Scientist: How does a nanobody grip a site where beta strands and loops mix greasy side chains with charged ones? Our target is a carotenoid oxygenase family protein from Synechococcales.

Target: GERCCEFATVHPRRQGRRHRCVWMAVAQRETGNGPLQAIEKLDMDTGRRWTWSAAPRGFVSEPVLVPHPHNAAEDAGWILSLVWNGARRASDVVILRAGDLQLQAVLRLPLAVPHGLHGSWSRRDITPPAP

Starting nanobody: EVQLVESGGGLVQPGGSLRLSCAASGFTDSDGDMAWFRQAPGKEREGVSGIHPYYDATYYADSVKGRFTISSDNAKNTVYLQMNSLRPEDTAVYYCARDGGDFWLPLNEKRYDYWGKGTLVTVSS

Predicted starting complex, target first:
Amino acid sequence: GERCCEFATVHPRRQGRRHRCVWMAVAQRETGNGPLQAIEKLDMDTGRRWTWSAAPRGFVSEPVLVPHPHNAAEDAGWILSLVWNGARRASDVVILRAGDLQLQAVLRLPLAVPHGLHGSWSRRDITPPAP
Amino acid sequence: EVQLVESGGGLVQPGGSLRLSCAASGFTDSDGDMAWFRQAPGKEREGVSGIHPYYDATYYADSVKGRFTISSDNAKNTVYLQMNSLRPEDTAVYYCARDGGDFWLPLNEKRYDYWGKGTLVTVSS
């Protein structure tokens, strides 16, 4: 089985260019196609990693970086992820500080938003949507 | 009927310790966020510490970091505040609060819908 480490995201000004920081959704377990339950930040220069986990009953989606409007550092800003919250049987949007993944806020949605199928489909279907 | 009941307040000398408890009852979910606020006489109520028990996140006001520790016992629906190295400026009524809304933002008083009656902590020689 393959290590489940998906949806790498970098700072928007560093896409297609040299970058130091990468954020990704990861499985709690290392092997197989286990569900994505954590967000990981990797500093590619030092190899240092930070992790925020929604385990055991939460399941994360692709992290989205929102850059800090007044701090140009590559890891300044916030990471947003849609999380299925097993205790509520509904989705949350979590907001993490990009630099250290400390949880900053949670928006509780009144329903479950599917996100596992959504991610897989987007990677395989490269046809641009019609305007 | 939902209730939050604080206990553990009292008179203590500077440098001493107290442990506050907040027992929650009547809540139907297990994902409620809990926080401690305090209000000294003549001052606005301020956030002290908070905990998100589902995501296991804890928060502290700068004035209490390193001295206070928040924890929870989810089986008992109880949140604790261990207060060490107490100072006279920690004198206040301490309130337990629980978020019942759509949006959690730690230590923001307006996001907490349920409040206890408070327990007095006095730090004095």

Colleague: It must bury the greasy parts while finding partners for polar groups. Every structure and outcome here is computed, not measured. Numbering runs sequentially along each chain, not by an antibody scheme.

Scientist: Take G101->W and P106->V, in the binder's CDR3 loop.

Colleague: G101 grazes target R108, and P106 grazes target Q104. The pair is predicted to be harmless but no help, so the start remains the current lead. The tryptophan adds little contact, the valine has no steady partner, and gains elsewhere may offset losses.

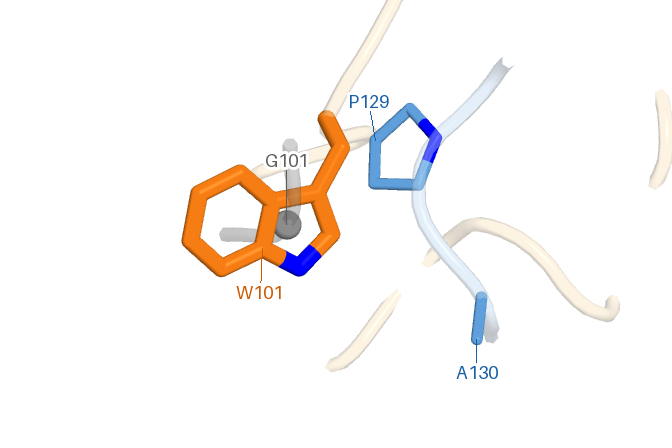
G101->W near target P129 and A130, with the old binder overlaid on the new pose: old side chain gray, new orange, target blue. The close-ups each come from a single predicted structure, whose polar contacts are dashed; the text follows the consensus of the predictions, so the two can differ.

Scientist: What about H52->E, Y54->N and Y55->I in CDR2?

Colleague: H52 brushes target V106 and R108. Y54 hydrogen-bonds to the target backbone at R57, G58 and G86, while Y55 nestles among target W52, V83, V94 and L103 and bonds to D92. This variant ranks lower. No reliable pose emerges, possibly because both rings are gone.

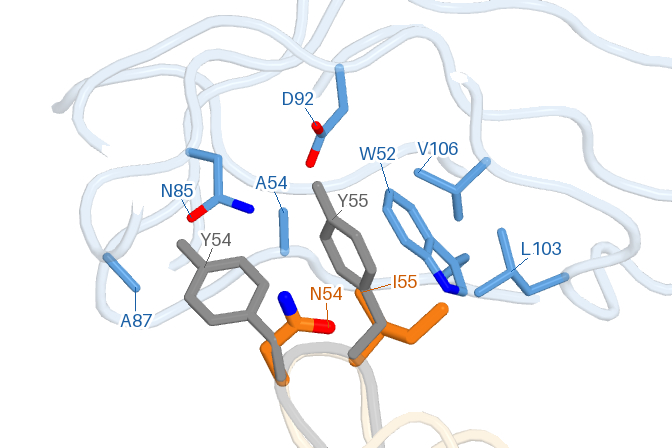
Y55->I and Y54->N on the earlier pose, near target W52, N85 and D92.

Scientist: And H52->W with F103->L?

Colleague: H52 has those light contacts, and F103 rests against target L107. Computed binding goes up, and both edits enter the current lead. Binder W52 lies against target V106 and R108, whereas the leucine only skims the surface. The larger ring plausibly fills space better, though neither edit is tested alone.

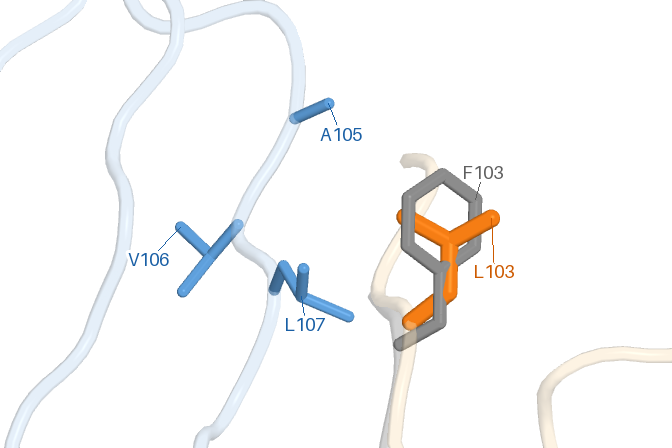
F103->L beside target A105, V106 and L107.

Scientist: How do D102->E and P106->V fare?

Colleague: D102 pairs backbone to backbone with target R108, and P106 now leans on target Q104. They come out behind in the prediction. Both contacts fade to a light touch, suggesting a looser fit along the strand.

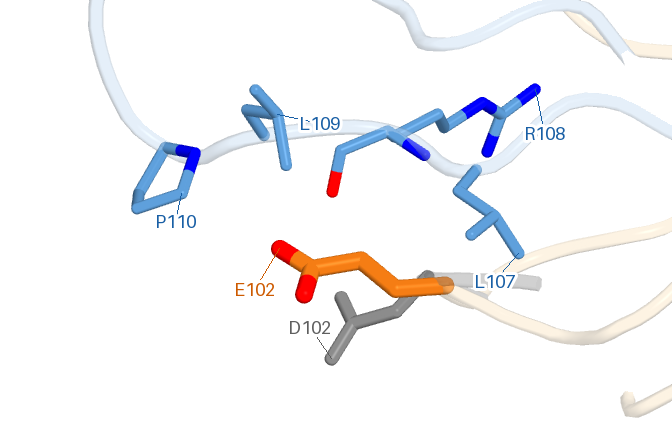
D102->E beside target L107 through P110.

Scientist: Consider D31->R, G101->D and L105->R.

Colleague: D31, in CDR1, hydrogen-bonds to target N85, G101's backbone bonds to target R108, and L105 touches target A105. The design ranks far lower. Its placement is uncertain, but added arginines may be repelled by this arginine-rich site.

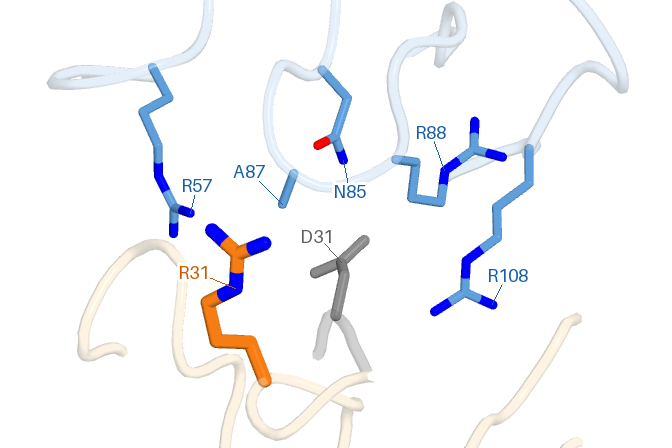
D31->R on the earlier pose, near target R57, N85, R88 and R108.

Scientist: Suppose A57->S accompanies D102->E and P106->V.

Colleague: A57, in CDR2, just reaches target L103, while the other two meet target R108 and Q104. This trio ranks higher and becomes the current lead. Binder S57 hydrogen-bonds to target W52, E102 keeps the backbone bond and touches target L107, and binder V106 pairs with target Q104's backbone. Only the serine separates this from the earlier pair, so its hydroxyl may help seat the whole interface.

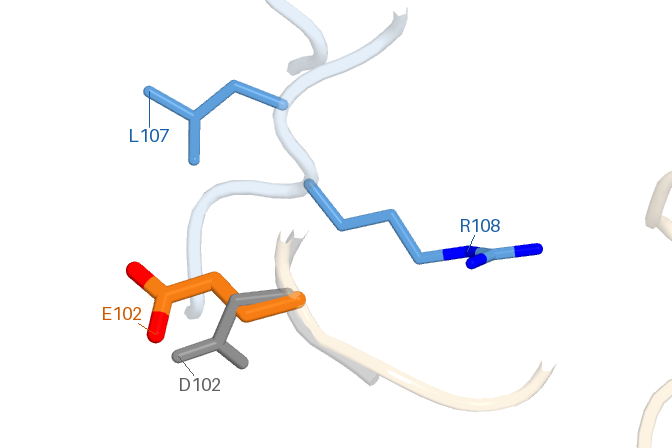
D102->E beside target L107 and R108.

Scientist: What happens with P53->V and L107->P?

Colleague: Neither binder residue has a steady target contact. Computed binding drops sharply. The pose shifts, and binder W52 loses its packing and E102 its backbone bond with target R108. Proline restricts the backbone and may distort CDR3, though the valine could contribute.

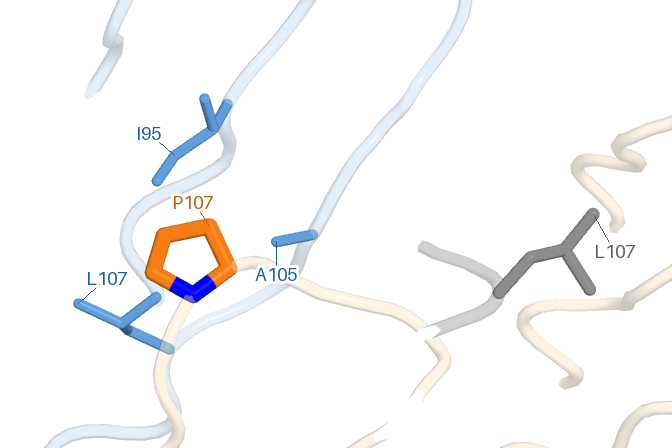
L107->P near target I95, A105 and L107, with the old binder overlaid on the new pose.

Scientist: And P53->V with D33->L?

Colleague: Binder D33 also lacks a steady partner in the current lead. The pair is expected to hurt. Neither replacement engages the target, and binder W52, D99 and G101 lose interactions with target R108, suggesting an indirect effect on loop shape.

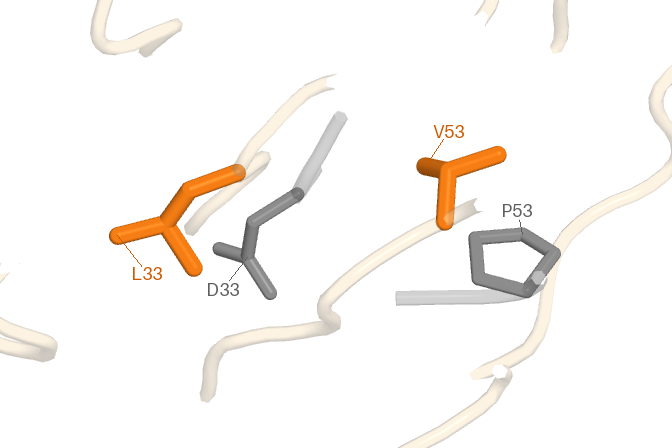
P53->V and D33->L, with no target residue close enough to draw.

Scientist: How about D99->A with L107->P?

Colleague: D99, in CDR3, forms a salt bridge with target R108; binder L107 has no lasting contact. This trial comes out far behind in the prediction. The bridge disappears and the pose moves, perhaps reflecting both the lost charge and the proline.

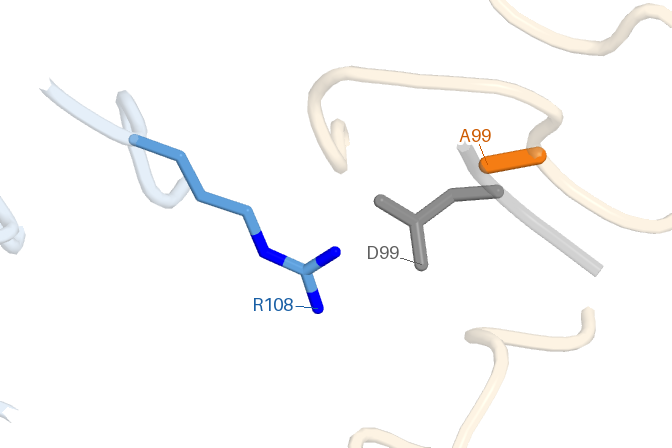
D99->A beside target R108.

Scientist: And L107->P with N108->D?

Colleague: Neither original residue holds the target. The variant ranks much lower. The replacements make no steady contact, yet binder G101 and E102 lose their backbone bonds to target R108. All three designs with this proline fall heavily, which implicates it without isolating it.

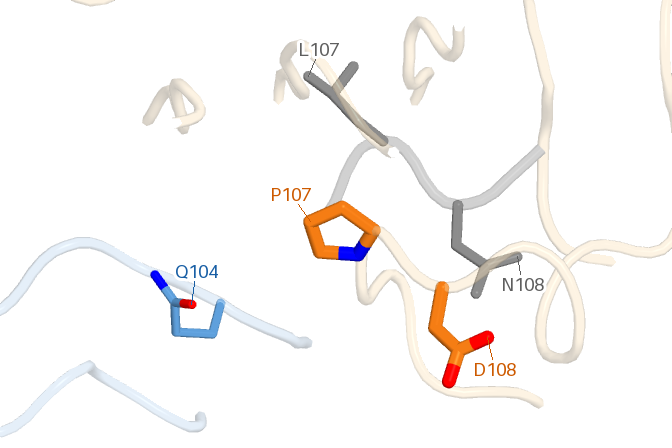
L107->P and N108->D near target Q104.

Scientist: What do Y55->W and D56->E do?

Colleague: Y55 occupies its hydrophobic patch and bonds to target D92, while D56 has no steady partner. The edits are predicted to be very harmful. Tryptophan retains target W52, A54 and V83 but loses V94, L103 and the D92 bond. Tyrosine's shape and hydroxyl probably suit this spot better.

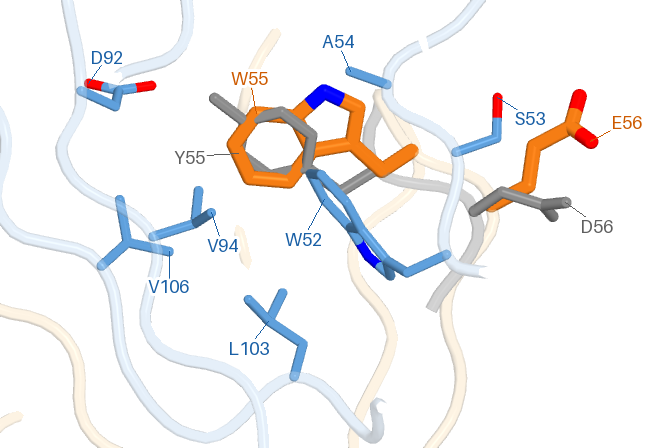
Y55->W and D56->E near target W52, D92, V94 and L103.

Scientist: Take G32->D, D99->A and L105->I.

Colleague: G32 grazes target R108, D99 bridges to it, and L105 brushes target Q104 and A105. Computed binding holds about level, so the current lead stays. Binder D32 takes over the salt bridge, possibly compensating for D99, and isoleucine touches as lightly as leucine.

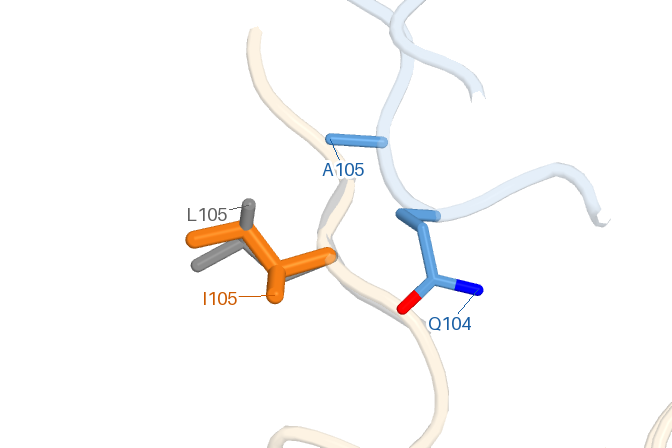
L105->I beside target Q104 and A105.

Scientist: What of Y55->T, D56->N and Y59->P?

Colleague: Y55 fills its patch, D56 has no lasting contact, and Y59 rests on target Q102. The design ranks far lower. It finds no dependable pose; threonine may underfill the patch, and proline may disturb the binder's backbone.

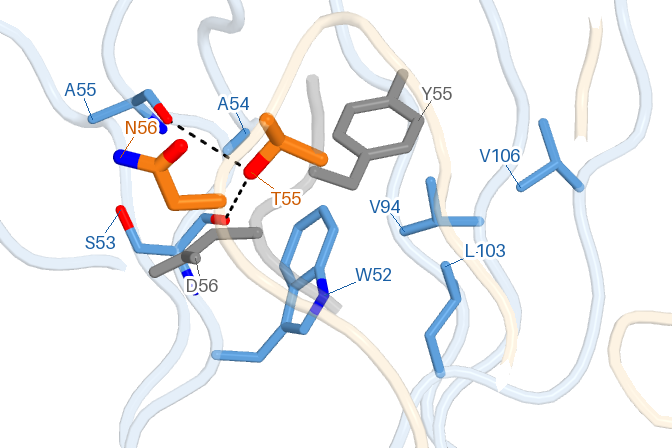
Y55->T and D56->N near target W52, V94 and L103.

Scientist: And Y54->H with W104->Y?

Colleague: Y54 bonds to the target backbone at R57, G58 and G86. W104 lies along target L103 through V106, pairing with V106's backbone. These edits are expected to hurt badly. Histidine meets target N85 and A87 without those backbone bonds, and tyrosine only skims the strand. Both smaller rings may lack the reach.

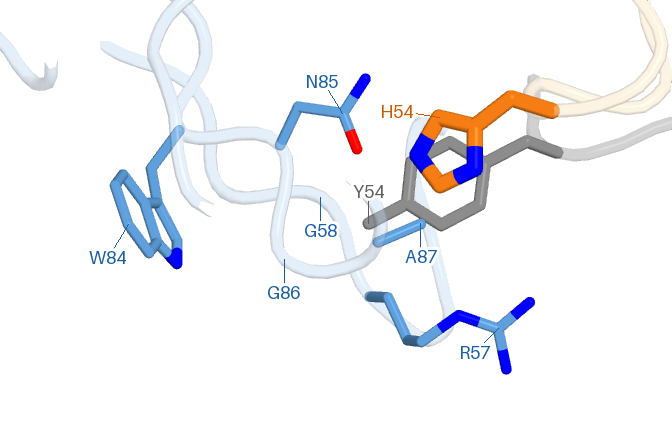
Y54->H among target R57, G58, N85, G86 and A87.

Scientist: How do S57->Y and W104->I compare?

Colleague: S57 bonds to target W52, and W104 covers that same strand. Computed binding goes down steeply. Without a trustworthy pose, crowding by tyrosine and loss of tryptophan's broad face are only possible reasons.

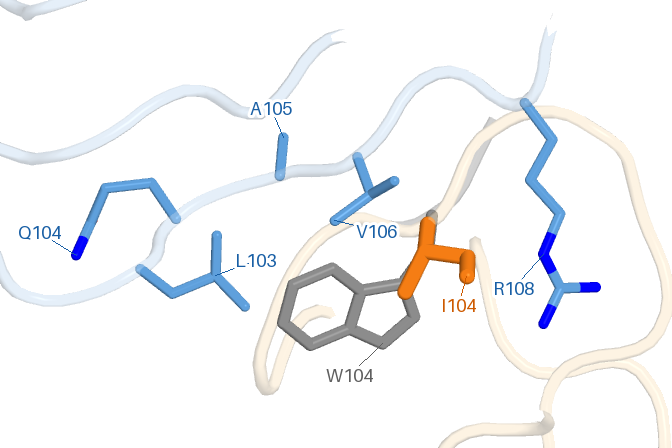
W104->I beside target L103 through V106 and R108.

Scientist: Consider G32->D with W52->F.

Colleague: G32 lightly touches target R108, and binder W52 presses against target V106 and R108. The pair falls far behind in the prediction. Its placement is unresolved. Since G32->D is tolerated in another combination, the smaller ring is the likelier cause, though unproven.

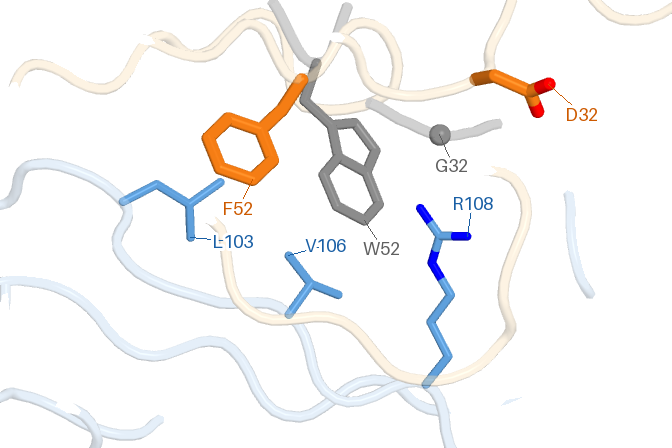
W52->F and G32->D near target L103, V106 and R108.

Scientist: What about L105->I with D113->G?

Colleague: L105 brushes target Q104 and A105, while D113, late in CDR3, has no steady target partner. This design ranks higher and becomes the current lead. The contacts are essentially unchanged and do not explain the gain.

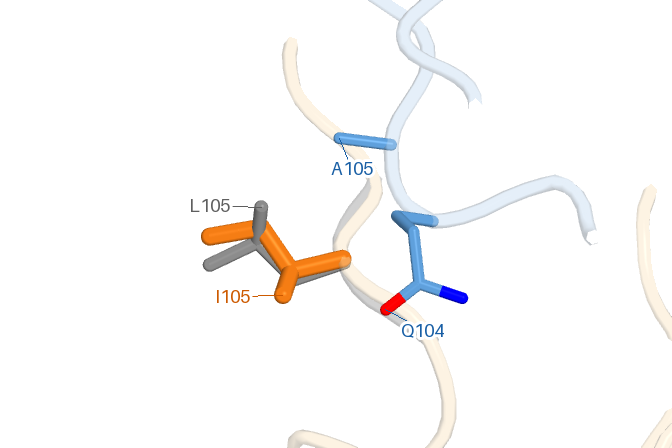
L105->I beside target Q104 and A105.

Scientist: And G32->D with P53->V?

Colleague: G32 still grazes target R108, and P53 has no lasting contact. The pair is predicted to be harmful and is not kept. Binder D32 gains a salt bridge to target R108, but binder D31 trades its bonds to target N85 and R108 for a bridge to R57. That exchange, or the valine, may outweigh the gain.

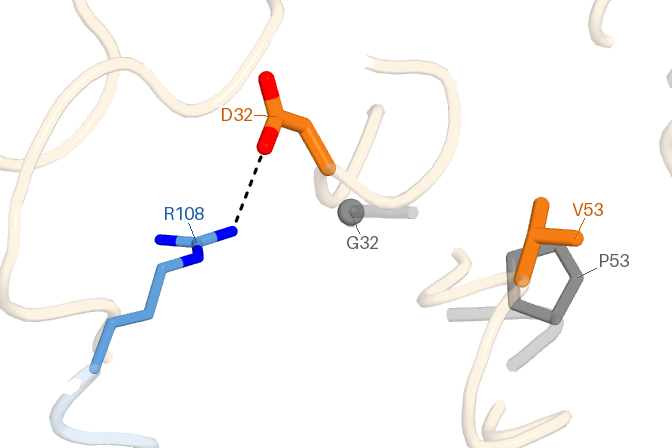
G32->D and P53->V with target R108.

Scientist: Which design is best overall?

Colleague: The one carrying H52->W, A57->S, D102->E, F103->L, L105->I, P106->V and D113->G. It ranks far higher than the start, with moderate confidence in its predicted interface.

Final nanobody: EVQLVESGGGLVQPGGSLRLSCAASGFTDSDGDMAWFRQAPGKEREGVSGIWPYYDSTYYADSVKGRFTISSDNAKNTVYLQMNSLRPEDTAVYYCARDGGELWIVLNEKRYGYWGKGTLVTVSS

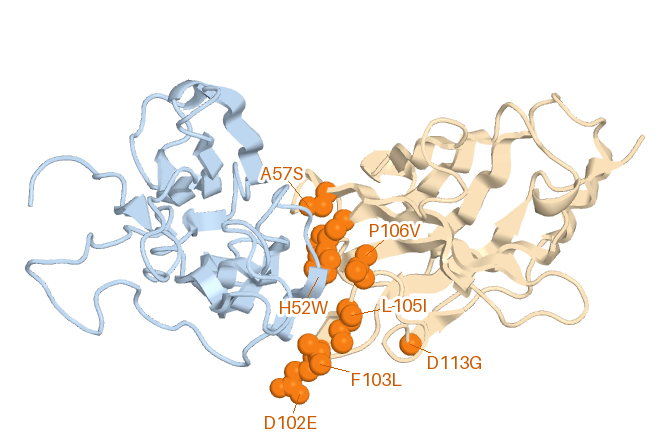
The final complex, with the target pale blue, the binder pale orange and side chains that differ from the start as orange spheres.

Scientist: So what does this target want from a binder?

Colleague: The predictions favor well-fitted aromatics in CDR2: binder W52 against target V106 and R108, Y54 reaching the target backbone, and Y55 filling the hydrophobic patch while bonding to target D92. Nearby, they favor a small hydroxyl side chain at binder position 57.

In CDR3, they favor a broad tryptophan at 104, with binder E102, W104 and V106 bonding through their backbones to target R108, V106 and Q104. An acid facing target R108 also appears useful, at binder position 99 or possibly 32 instead.

They argue against replacing those aromatics or introducing arginines at binder 31 and 105, valine at 53 or proline at 107, although each warning comes from combined edits. Even residues that make no target contact may hold the loops in the shape this site needs.